The target is a site-specific integrase from Marinobacter.

Target sequence: MRYTCDIGPEALACSEQLFPIQKVIIDWDELIRMRPAVVRSSQTMPYYLLMPEVLALLRADKHPMYRLLIDIMWSTGARVSEVLALTPERILGGNDRFDVLLKAKRTGAGRPGKLTALRSRQRCVPLIDEWTQDRLQTYLCGGHFRATQRLFAIAPQTLNRHIHRLADAIDFPAHWITATTFRHSFAINLLVHGCPLSAVARLLGHKHLASTAIYEQALTVSDHEMIKRVEFH

Starting minibinder sequence: GYEPAVVRLTEEETLPVEVRRLSEDSFLVKARPESEKQLARLIRAFARMGLYLRRLIIVKEHGEVVHIFYLILTDEARQ

Modelled complex:
């Protein structure tokens, strides 16, 4: 059943709102139900989680450091290498902003001529989730970190092992979920909430919109459903 | 966080809501109107308070529906 707002004559007379209202409908049950078909329909579509599933994992995680790592990846779209390279100086606060500077840890270790590409992977991403902000601040205060000291001194394999154990504890298929899954899930969550594709691309650090466009498949409404309300006469 | 509040829809009708202030002039309101008519009355109540609706998110999970209103306070409605 389609749910629409019926604004009566008095509301219309008070409609000094001169700009369109953004309306977003999120049916988590339907989005979860559709996921197997979405992932099967494209060989490039990675597995992803939807917000209720990420929250279930976070609720099951009793380890404050790992829970925080997952929160950061989920709420910023950070790559595994970027989140594990975070230092206190890269946590940027002030003026009602809370941002993280995401950049790769290593430079100059790869092939010559790739230095410019490594530098271009740096980006500043807002961390808008208040719960994650609070947990990160608590972690910073309790750890006595130097400004350049890594906040999370673990290997990517160690993080992935934790995620597998966490998924097992709540009967998720462990072979589907890695740390990178949360970056994909961030992108899809933004699109589900109506964020423009270009904004998602910038937050993920994608040079080309086409790289980000694969995630739109998770929103799939058939082309027929999308256009059947369009009038041509 | 969200804090509980009550919105008066008509002289005889109120609706419990949860309110989160985002800034001087902006708010998030969570509500569970039970009908399209109650939703319309809620939006009109916001308008009477000088609150403009900028975004409506309708979230559905396990048969439950929550409406999240992003509201902006106008200069004329400051009190």
């Amino acid at each position: 059943m389609r749910y629409t707002c019926d604004i009566g004559p008095e509301a219309l007379a008070c409609s000094e709102q001169l700009f369109p209202i953004q309306k977003v409908i999120i049916d988590w049950d339907e989005l979860i139900r559709m996921r197997p078909a979405v992932v099967r329909s494209s060989q490039t579509m990675p597995y992803y989680l939807l917000m209720p599933e990420v929250l279930a994992l976070l609720r099951a995680d009793k380890h404050p450091m790992y829970r925080l790592l997952i929160d950061i990846m989920w709420s910023t779209g950070a790559r595994v290498s970027e989140v594990l390279a975070l230092t206190p100086e890269r946590i940027l606060g002030g003026n009602d902003r809370f941002d993280v500077l995401l950049k790769a840890k290593r430079t100059g270790a790869g092939r010559p001529g790739k230095l410019t590409a490594l530098r271009s992977r740096q980006r500043c991403v807002p961390l808008i989730d208040e719960w994650t902000q609070d947990r990160l601040q608590t972690y910073l205060c309790g750890g006595h970190f130097r400004a350049t000291q890594r906040l999370f001194a673990i290997a990517p394999q160690t993080l992935n092992r934790h995620i597998h154990r966490l998924a097992d504890a709540i009967d998720f298929p462990a072979h589907w979920i890695t740390a990178t899954t949360f970056r994909h899930s961030f992108a899809i969550n933004l699109l589900v909430h109506g964020c423009p594709l270009s904004a998602v691309a910038r937050l993920l650090g994608h040079k080309h919109l086409a790289s980000t466009a694969i995630y739109e498949q998770a929103l799939t409404v058939s082309d027929h459903e999308m256009i059947k309300r369009v009038e041509f006469h | 966080g969200y804090e509980p509040a009550v919105v008066r829809l008509t002289e005889e009708e109120t609706l419990p809501v949860e309110v989160r202030r985002l800034s001087e002039d902006s708010f998030l309101v969570k509500a569970r109107p039970e009908s399209e008519k109650q939703l319309a009355r809620l939006i009109r109540a916001f308008a009477r308070m000088g609150l403009y609706l900028r975004r409506l998110i309708i979230v559905k999970e396990h048969g439950e529906v929550v409406h999240i209103f992003y509201l902006i306070l106008t200069d004329e409605a400051r009190q």

All structures and binding effects described here are predicted by computation, not measured in a laboratory.

The first step makes three substitutions in the starting binder, which serves as the template: R20Y, K60H and E76D. Binder Arg20 forms a salt bridge with target Glu130, and Lys60, on the binder's fourth strand, forms another with target Asp27. Glu76 lies in a loop without steady target contact. The predicted verdict is a loss. The binder shifts, and its Tyr52 reaches target Phe19. Tyr20 hydrogen-bonds to Glu130, and His60 keeps its backbone hydrogen bonds to target Ile26 and Trp28, but both salt bridges disappear. Weaker attraction to the acidic residues is a plausible cause.

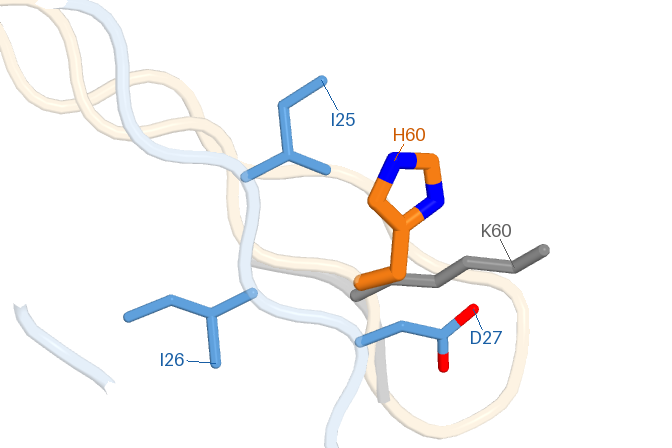
K60H beside target Ile25, Ile26 and Asp27, with the old side chain gray, the new one orange and target residues blue. Here and below, any dashes link polar atoms that lie close in one sampled model; the discussion ignores those that don't recur across predictions.

The next step, Q79R, changes the binder's C-terminal residue, which has no lasting contact with the target. After this substitution, the binder is predicted to hold on about as tightly as the template does. Arg79 also finds no partner, so its charge probably has little to act on. Binder Arg54 loses contact with target Phe19 at no evident cost. The template is kept.

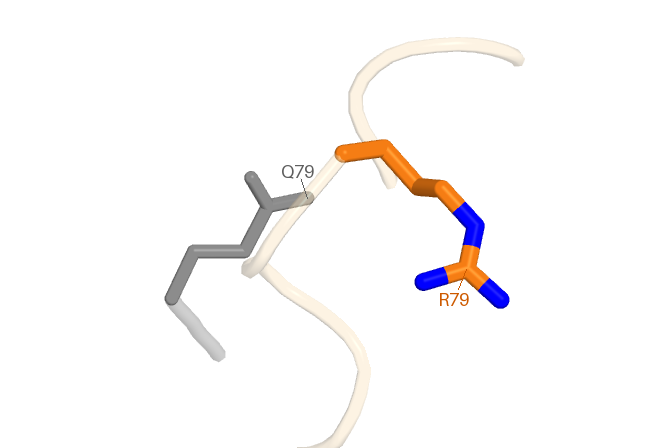
Q79R, with the old binder laid onto the new pose and no target residue close enough to draw.

Y52F, L53I and R55N all fall on the fourth strand. Tyr52 has no steady contact, Leu53 rests against target Ile21, and Arg55 lies against target Gln22. The model suggests that these substitutions hinder recognition of the target. Ile53 still meets Ile21, but Asn55 only grazes Ile21 and Gln22. The binder shifts, and its Arg54 loses both the Phe19 contact and backbone hydrogen bonding to Gln22. Loosened strand pairing may explain the result.

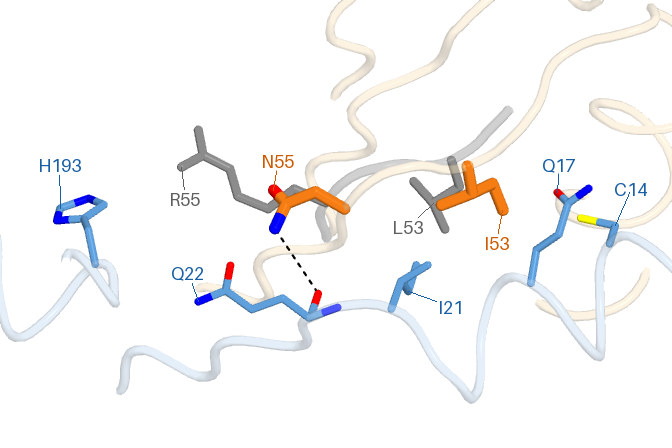
R55N and L53I near target Gln17, Ile21 and Gln22.

The following step combines R20M, A40K and R55S. Binder Arg20 pairs with target Glu130 and Arg55 contacts target Gln22, while Ala40, in the first helix, makes no steady contact. The combination is a large predicted loss for binding. No reliable bound arrangement emerges, so the new contacts cannot be read. Removing two contacting arginines at once may contribute, but the three changes cannot be separated.

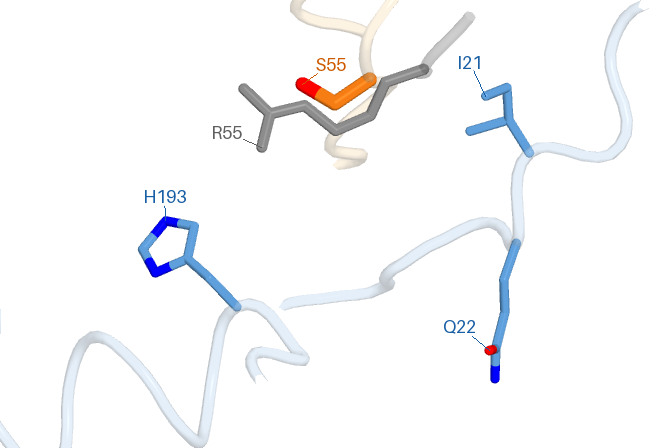
R55S with target Ile21, Gln22 and His193.

S35D, R55E and I57V alter a loop serine with no steady contact, the arginine against target Gln22, and an isoleucine covering target Val24 and Ile26. When they are modeled, the complex is destabilized. Glu55 and Val57 keep the same partners. Elsewhere, binder Arg44 and Leu53 gain contacts with target Cys14 and Gln17, respectively, while Arg54 leaves Phe19. These contacts do not account for the loss, although valine offers less hydrophobic surface than isoleucine.

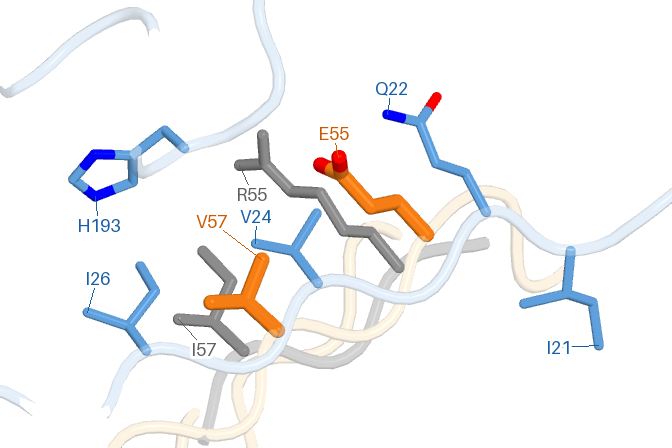
R55E and I57V beside target Gln22, Val24 and Ile26.

Next come Y52R, L53N and V59F. In the template, Tyr52 has no steady partner, Leu53 covers target Ile21, and Val59 touches target Trp28. Introducing the three lowers the binder's predicted affinity. In a shifted pose, Phe59 reaches target Ile26, Trp28, Met51 and His193, but Arg52 only brushes Phe19, and Asn53 only brushes Phe19, Pro20 and Ile21. Placing a polar amide where leucine covered a hydrophobic residue may outweigh the broader contact at position 59.

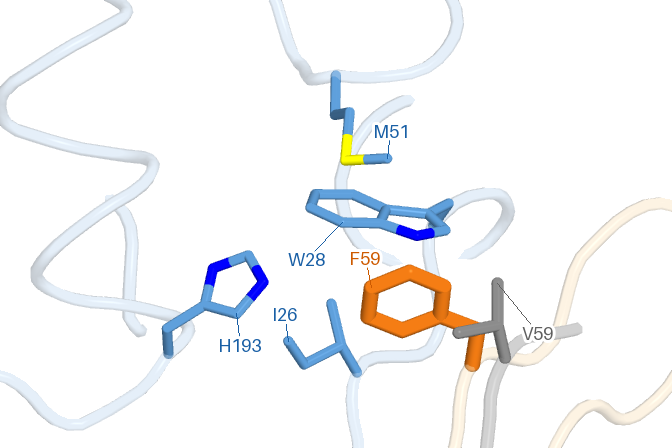
V59F among target Ile26, Trp28, Met51 and His193.

L51R, Y52F and E61A change both ends of the fourth strand. Binder Leu51 and Tyr52 lack steady target contacts, whereas Glu61 lies against target Trp28 and Pro52. The computed verdict is a heavy loss, and no dependable complex is found. Alanine would cover less of Trp28 and Pro52, and a charge at position 51 might disturb the binder's own fold, but both explanations are conjecture.

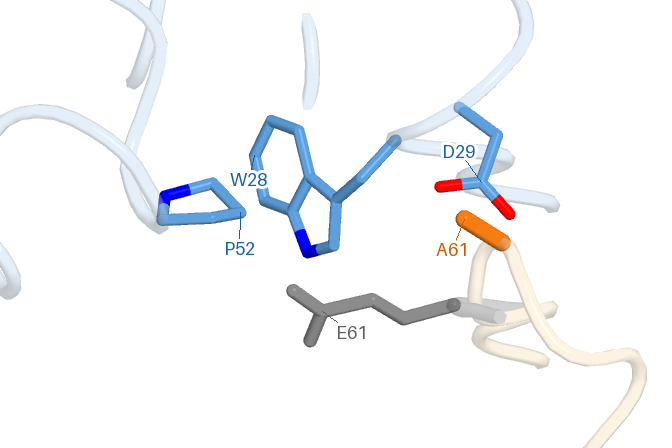
E61A near target Trp28, Asp29 and Pro52, with the variant laid onto the template's pose.

R55T is a single substitution of the binder arginine that lies against target Gln22. With it, the binder is expected to grip the target more tightly than the template does. The pose adjusts, and Thr55 both packs against Gln22 and hydrogen-bonds to it. Threonine probably suits this site because it combines a hydroxyl group with a β-branched shape that favors strands. This variant becomes the template.

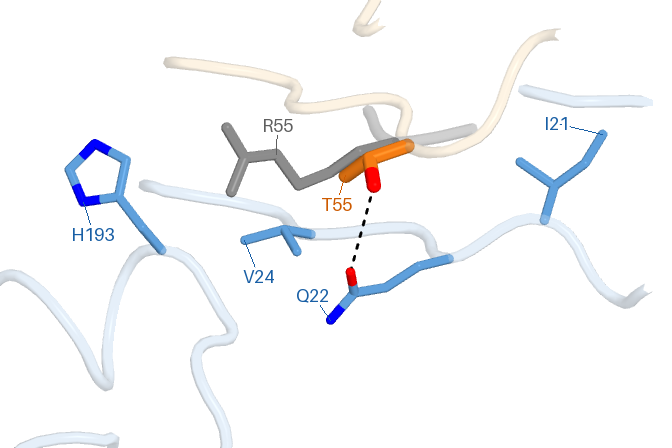
R55T with target Ile21, Gln22, Val24 and His193.

The next step applies A47K, T55A and L56V. Binder Ala47 is a helix residue without steady contact, and Thr55 hydrogen-bonds to target Gln22. Leu56 now touches target Ile7 while its backbone pairs with Gln22 and Val24. According to the model, the substitutions impair recognition. Ala55 still touches Gln22 but has no hydroxyl to offer. Val56 keeps the backbone pairing and exchanges Ile7 for target Lys23, and binder Val59 loses contact with Ile26. The missing hydrogen bond and poorer hydrophobic packing may both matter.

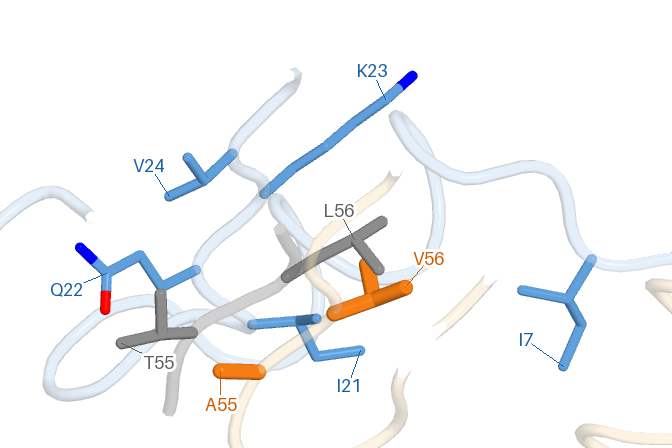
L56V and T55A near target Ile7, Gln22, Lys23 and Val24.

R20P, L53F and T55V follow. In this template, Arg20 only skims target Ile128 and Glu130, Leu53 rests on Ile21, and Thr55 bonds to Gln22. The set is a predicted loss for binding. Phe53 stays on Ile21, Pro20 has no steady contact, and Val55 scarcely reaches Gln22. Valine resembles threonine in shape, which suggests that the hydroxyl matters. However, proline could also disrupt the binder's second strand by removing a backbone hydrogen-bond donor.

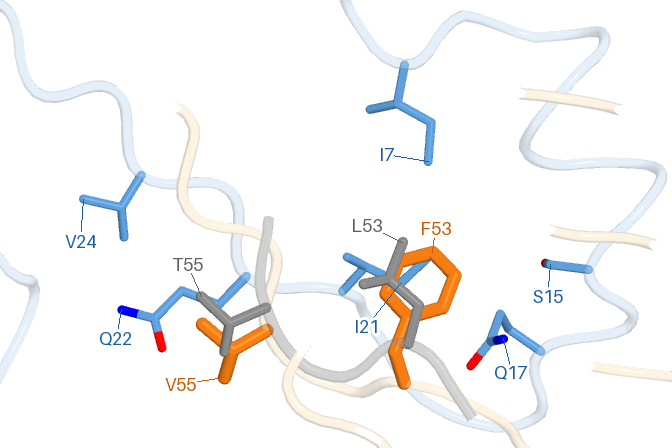
L53F and T55V near target Gln17, Ile21 and Gln22.

I58E, K60N and H62S act farther along the binder. Ile58 contacts target Asp6 and Ile25, Lys60 lies against Asp27, and the backbone of His62 hydrogen-bonds to Asp29. In the modeled complex, these substitutions are destabilizing. All three positions keep their backbone hydrogen bonds, and Asn60 still touches Asp27, but Glu58 loses the packing that isoleucine supplied. Adding a negative charge and removing a positive one probably suits this acidic stretch of the target poorly.

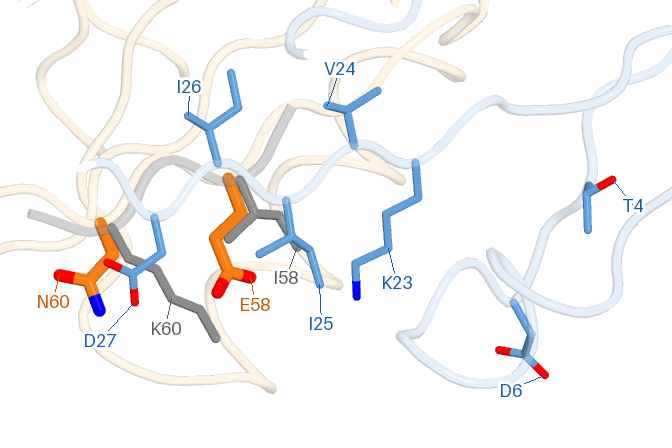
K60N and I58E beside target Asp6, Ile25 and Asp27.

Another step joins E36L, Y52K and L56R. Binder Glu36, in the first helix, hydrogen-bonds to the backbone of target Gly8. Tyr52 now touches target Glu16 and Gln17, and Leu56 touches Ile7. Introducing these substitutions sharply reduces predicted affinity, and the model cannot place the binder with confidence. Leucine cannot reproduce the glutamate's hydrogen bond, and Arg56 would bring a charge near Ile7 and target Lys23. Either could contribute.

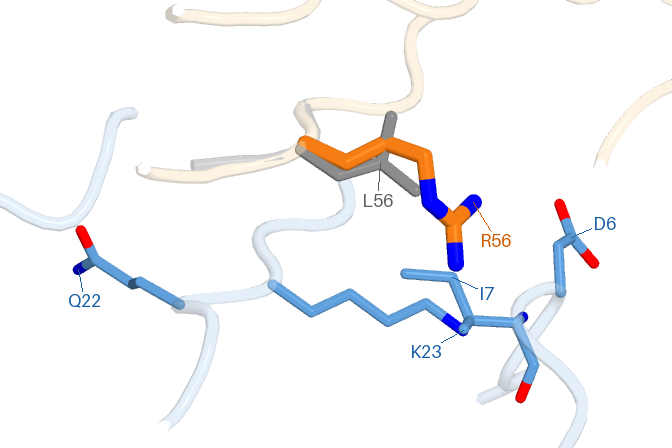
L56R near target Asp6, Ile7, Gln22 and Lys23, with the variant laid onto the template's pose.

Y52T, made alone, replaces the binder tyrosine that rests against target Glu16 and Gln17. The predicted verdict is neutral. Thr52 keeps the Gln17 contact and gives up Glu16, suggesting that the aromatic ring adds little here. The template retains Tyr52.

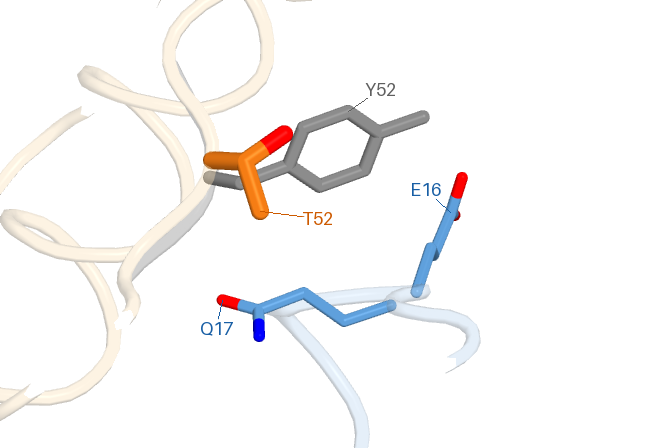
Y52T beside target Glu16 and Gln17.

V59W, H62G and H67D come next. Binder Val59 touches target Ile26, His62 bonds through its backbone to Asp29, and His67, on the fifth strand, has no steady contact. After these substitutions, the binder is predicted to hold the target more firmly than the template does. Trp59 spreads over Ile26, Trp28 and Met51, Gly62 preserves the backbone bond, and Asp67 finds no steady partner. Binder Ala40 gains contact with target Glu10, while Ile57 leaves Val24. Wider hydrophobic coverage may help, although the Phe59 variant also had it and fared worse with different accompanying changes. All three substitutions enter the template.

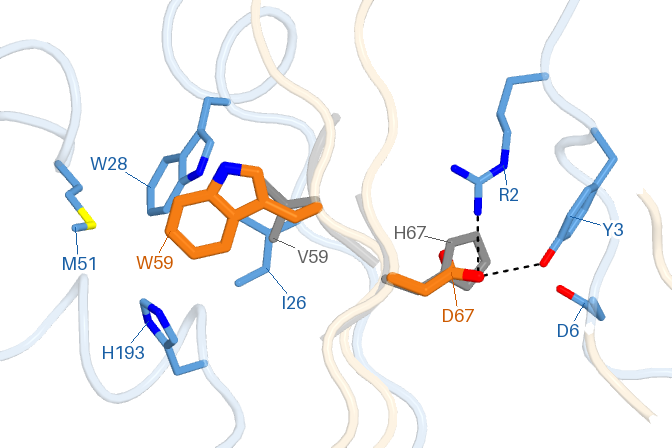
V59W and H67D with target Arg2, Tyr3, Ile26, Trp28 and Met51.

The following step makes L53Y, K60L and V65A. Binder Leu53 covers target Ile21, Lys60 touches Asp27 and pairs by its backbone with Ile26 and Trp28, and Val65 has no steady target contact. The model suggests that recognition is severely hindered, and it gives no trustworthy bound structure. Leucine is a poor chemical match for Asp27, and tyrosine may crowd Ile21, but neither idea can be checked against contacts.

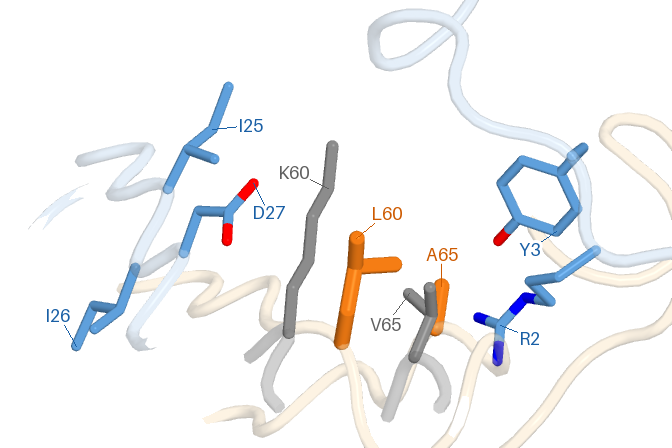
K60L and V65A near target Tyr3, Ile25, Ile26 and Asp27, with the variant laid onto the template's pose.

K37R, W59V and E61W change a helix lysine without steady contact, the tryptophan covering target Ile26, Trp28 and Met51, and a glutamate touching target Trp28. Together they are a predicted gain for binding. Val59 only grazes Ile26 and Trp28, but Trp61 lies across target Trp28, Asp29, Ile32 and Pro52, and binder Ile57 regains Val24. Arg37 makes no steady contact. The large ring probably buries more useful surface at position 61 than at 59, though no variant isolates this effect. These substitutions pass into the template.

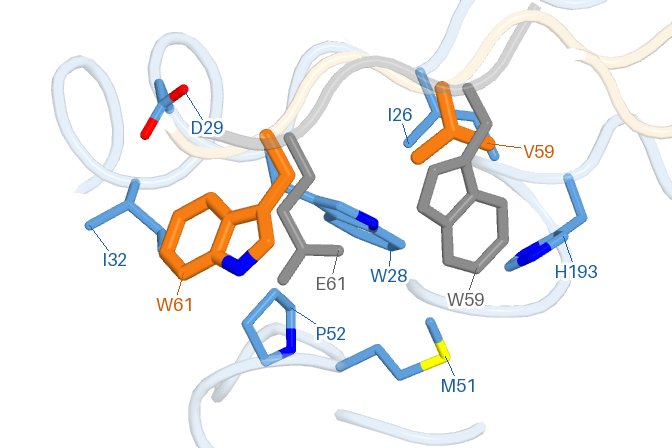
E61W and W59V among target Ile26, Trp28, Asp29, Ile32, Met51 and Pro52.

L51T, V59Y and W61A replace a binder leucine with no steady contact, the valine that grazes target Ile26 and Trp28, and the tryptophan spanning Trp28, Asp29, Ile32 and Pro52. When they are modeled, the complex becomes less stable. Tyr59 contacts target Ile26, Trp28, Met51 and His193 and hydrogen-bonds to His193. Ala61, however, retains only Trp28, and binder Ile57 loses Ile26. The new contacts at 59 apparently fail to repay those lost at 61, although Thr51 could also play a part. The template stands.

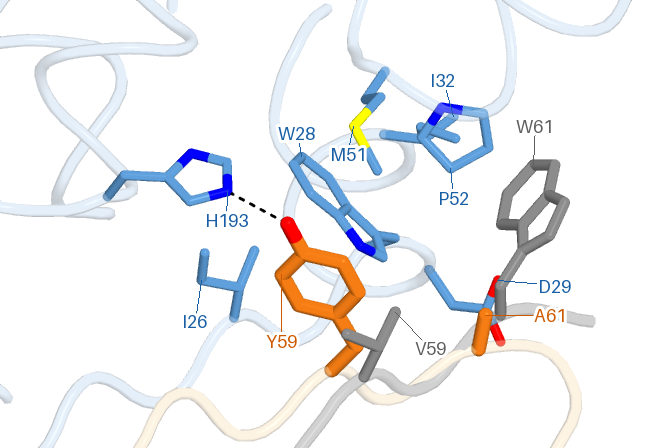
V59Y and W61A among target Ile26, Trp28, Ile32, Pro52 and His193.

The best design is therefore the template produced by K37R, W59V and E61W. It differs from the start by K37R, R55T, E61W, H62G and H67D, with position 59 back to valine. It is predicted to bind far better than the starting binder, through a confidently modeled interface.

Final sequence: GYEPAVVRLTEEETLPVEVRRLSEDSFLVKARPESERQLARLIRAFARMGLYLRTLIIVKWGGEVVDIFYLILTDEARQ

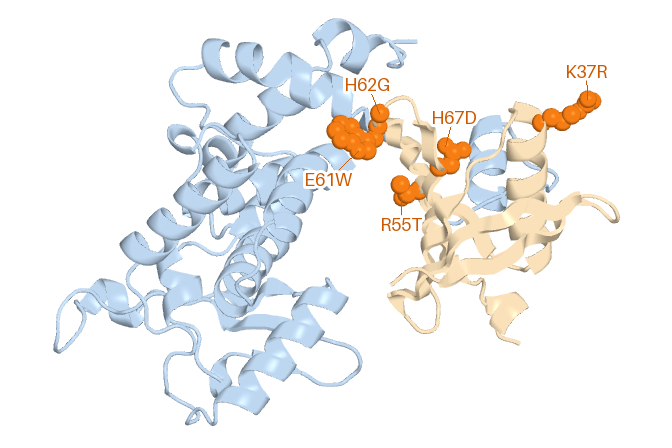
The final complex, with the target pale blue, the binder pale orange and side chains that differ from the start shown as orange spheres.

For this target, the predictions favor a binder strand that pairs with the target strand around Gln22 to Ile26. Backbone hydrogen bonds from binder positions 54, 56, 58 and 60 to target Gln22, Val24, Ile26 and Trp28 set the register, and position 62 adds one to Asp29, for which glycine suffices.

Along that strand, the clearest preference is threonine at 55, which hydrogen-bonds to target Gln22 and is the only gain traced to a single substitution. The other preferences are inferred from combined changes. They are aliphatic residues at binder positions 53 and 57, against target Ile21 and the Val24–Ile26 surface, along with leucine at 56, isoleucine at 58, and lysine at 60 beside target Asp27. A large aromatic residue at 61 is favored for covering target Trp28, Ile32 and Pro52, and with it valine is enough at 59. Positions 52 and 79 tolerate the single changes tried.

The predictions argue against charged or polar replacements at 53, 56 and 58, against giving up Thr55 or Lys60, and against shrinking position 61 to alanine, even when a neighboring residue gains contacts in exchange.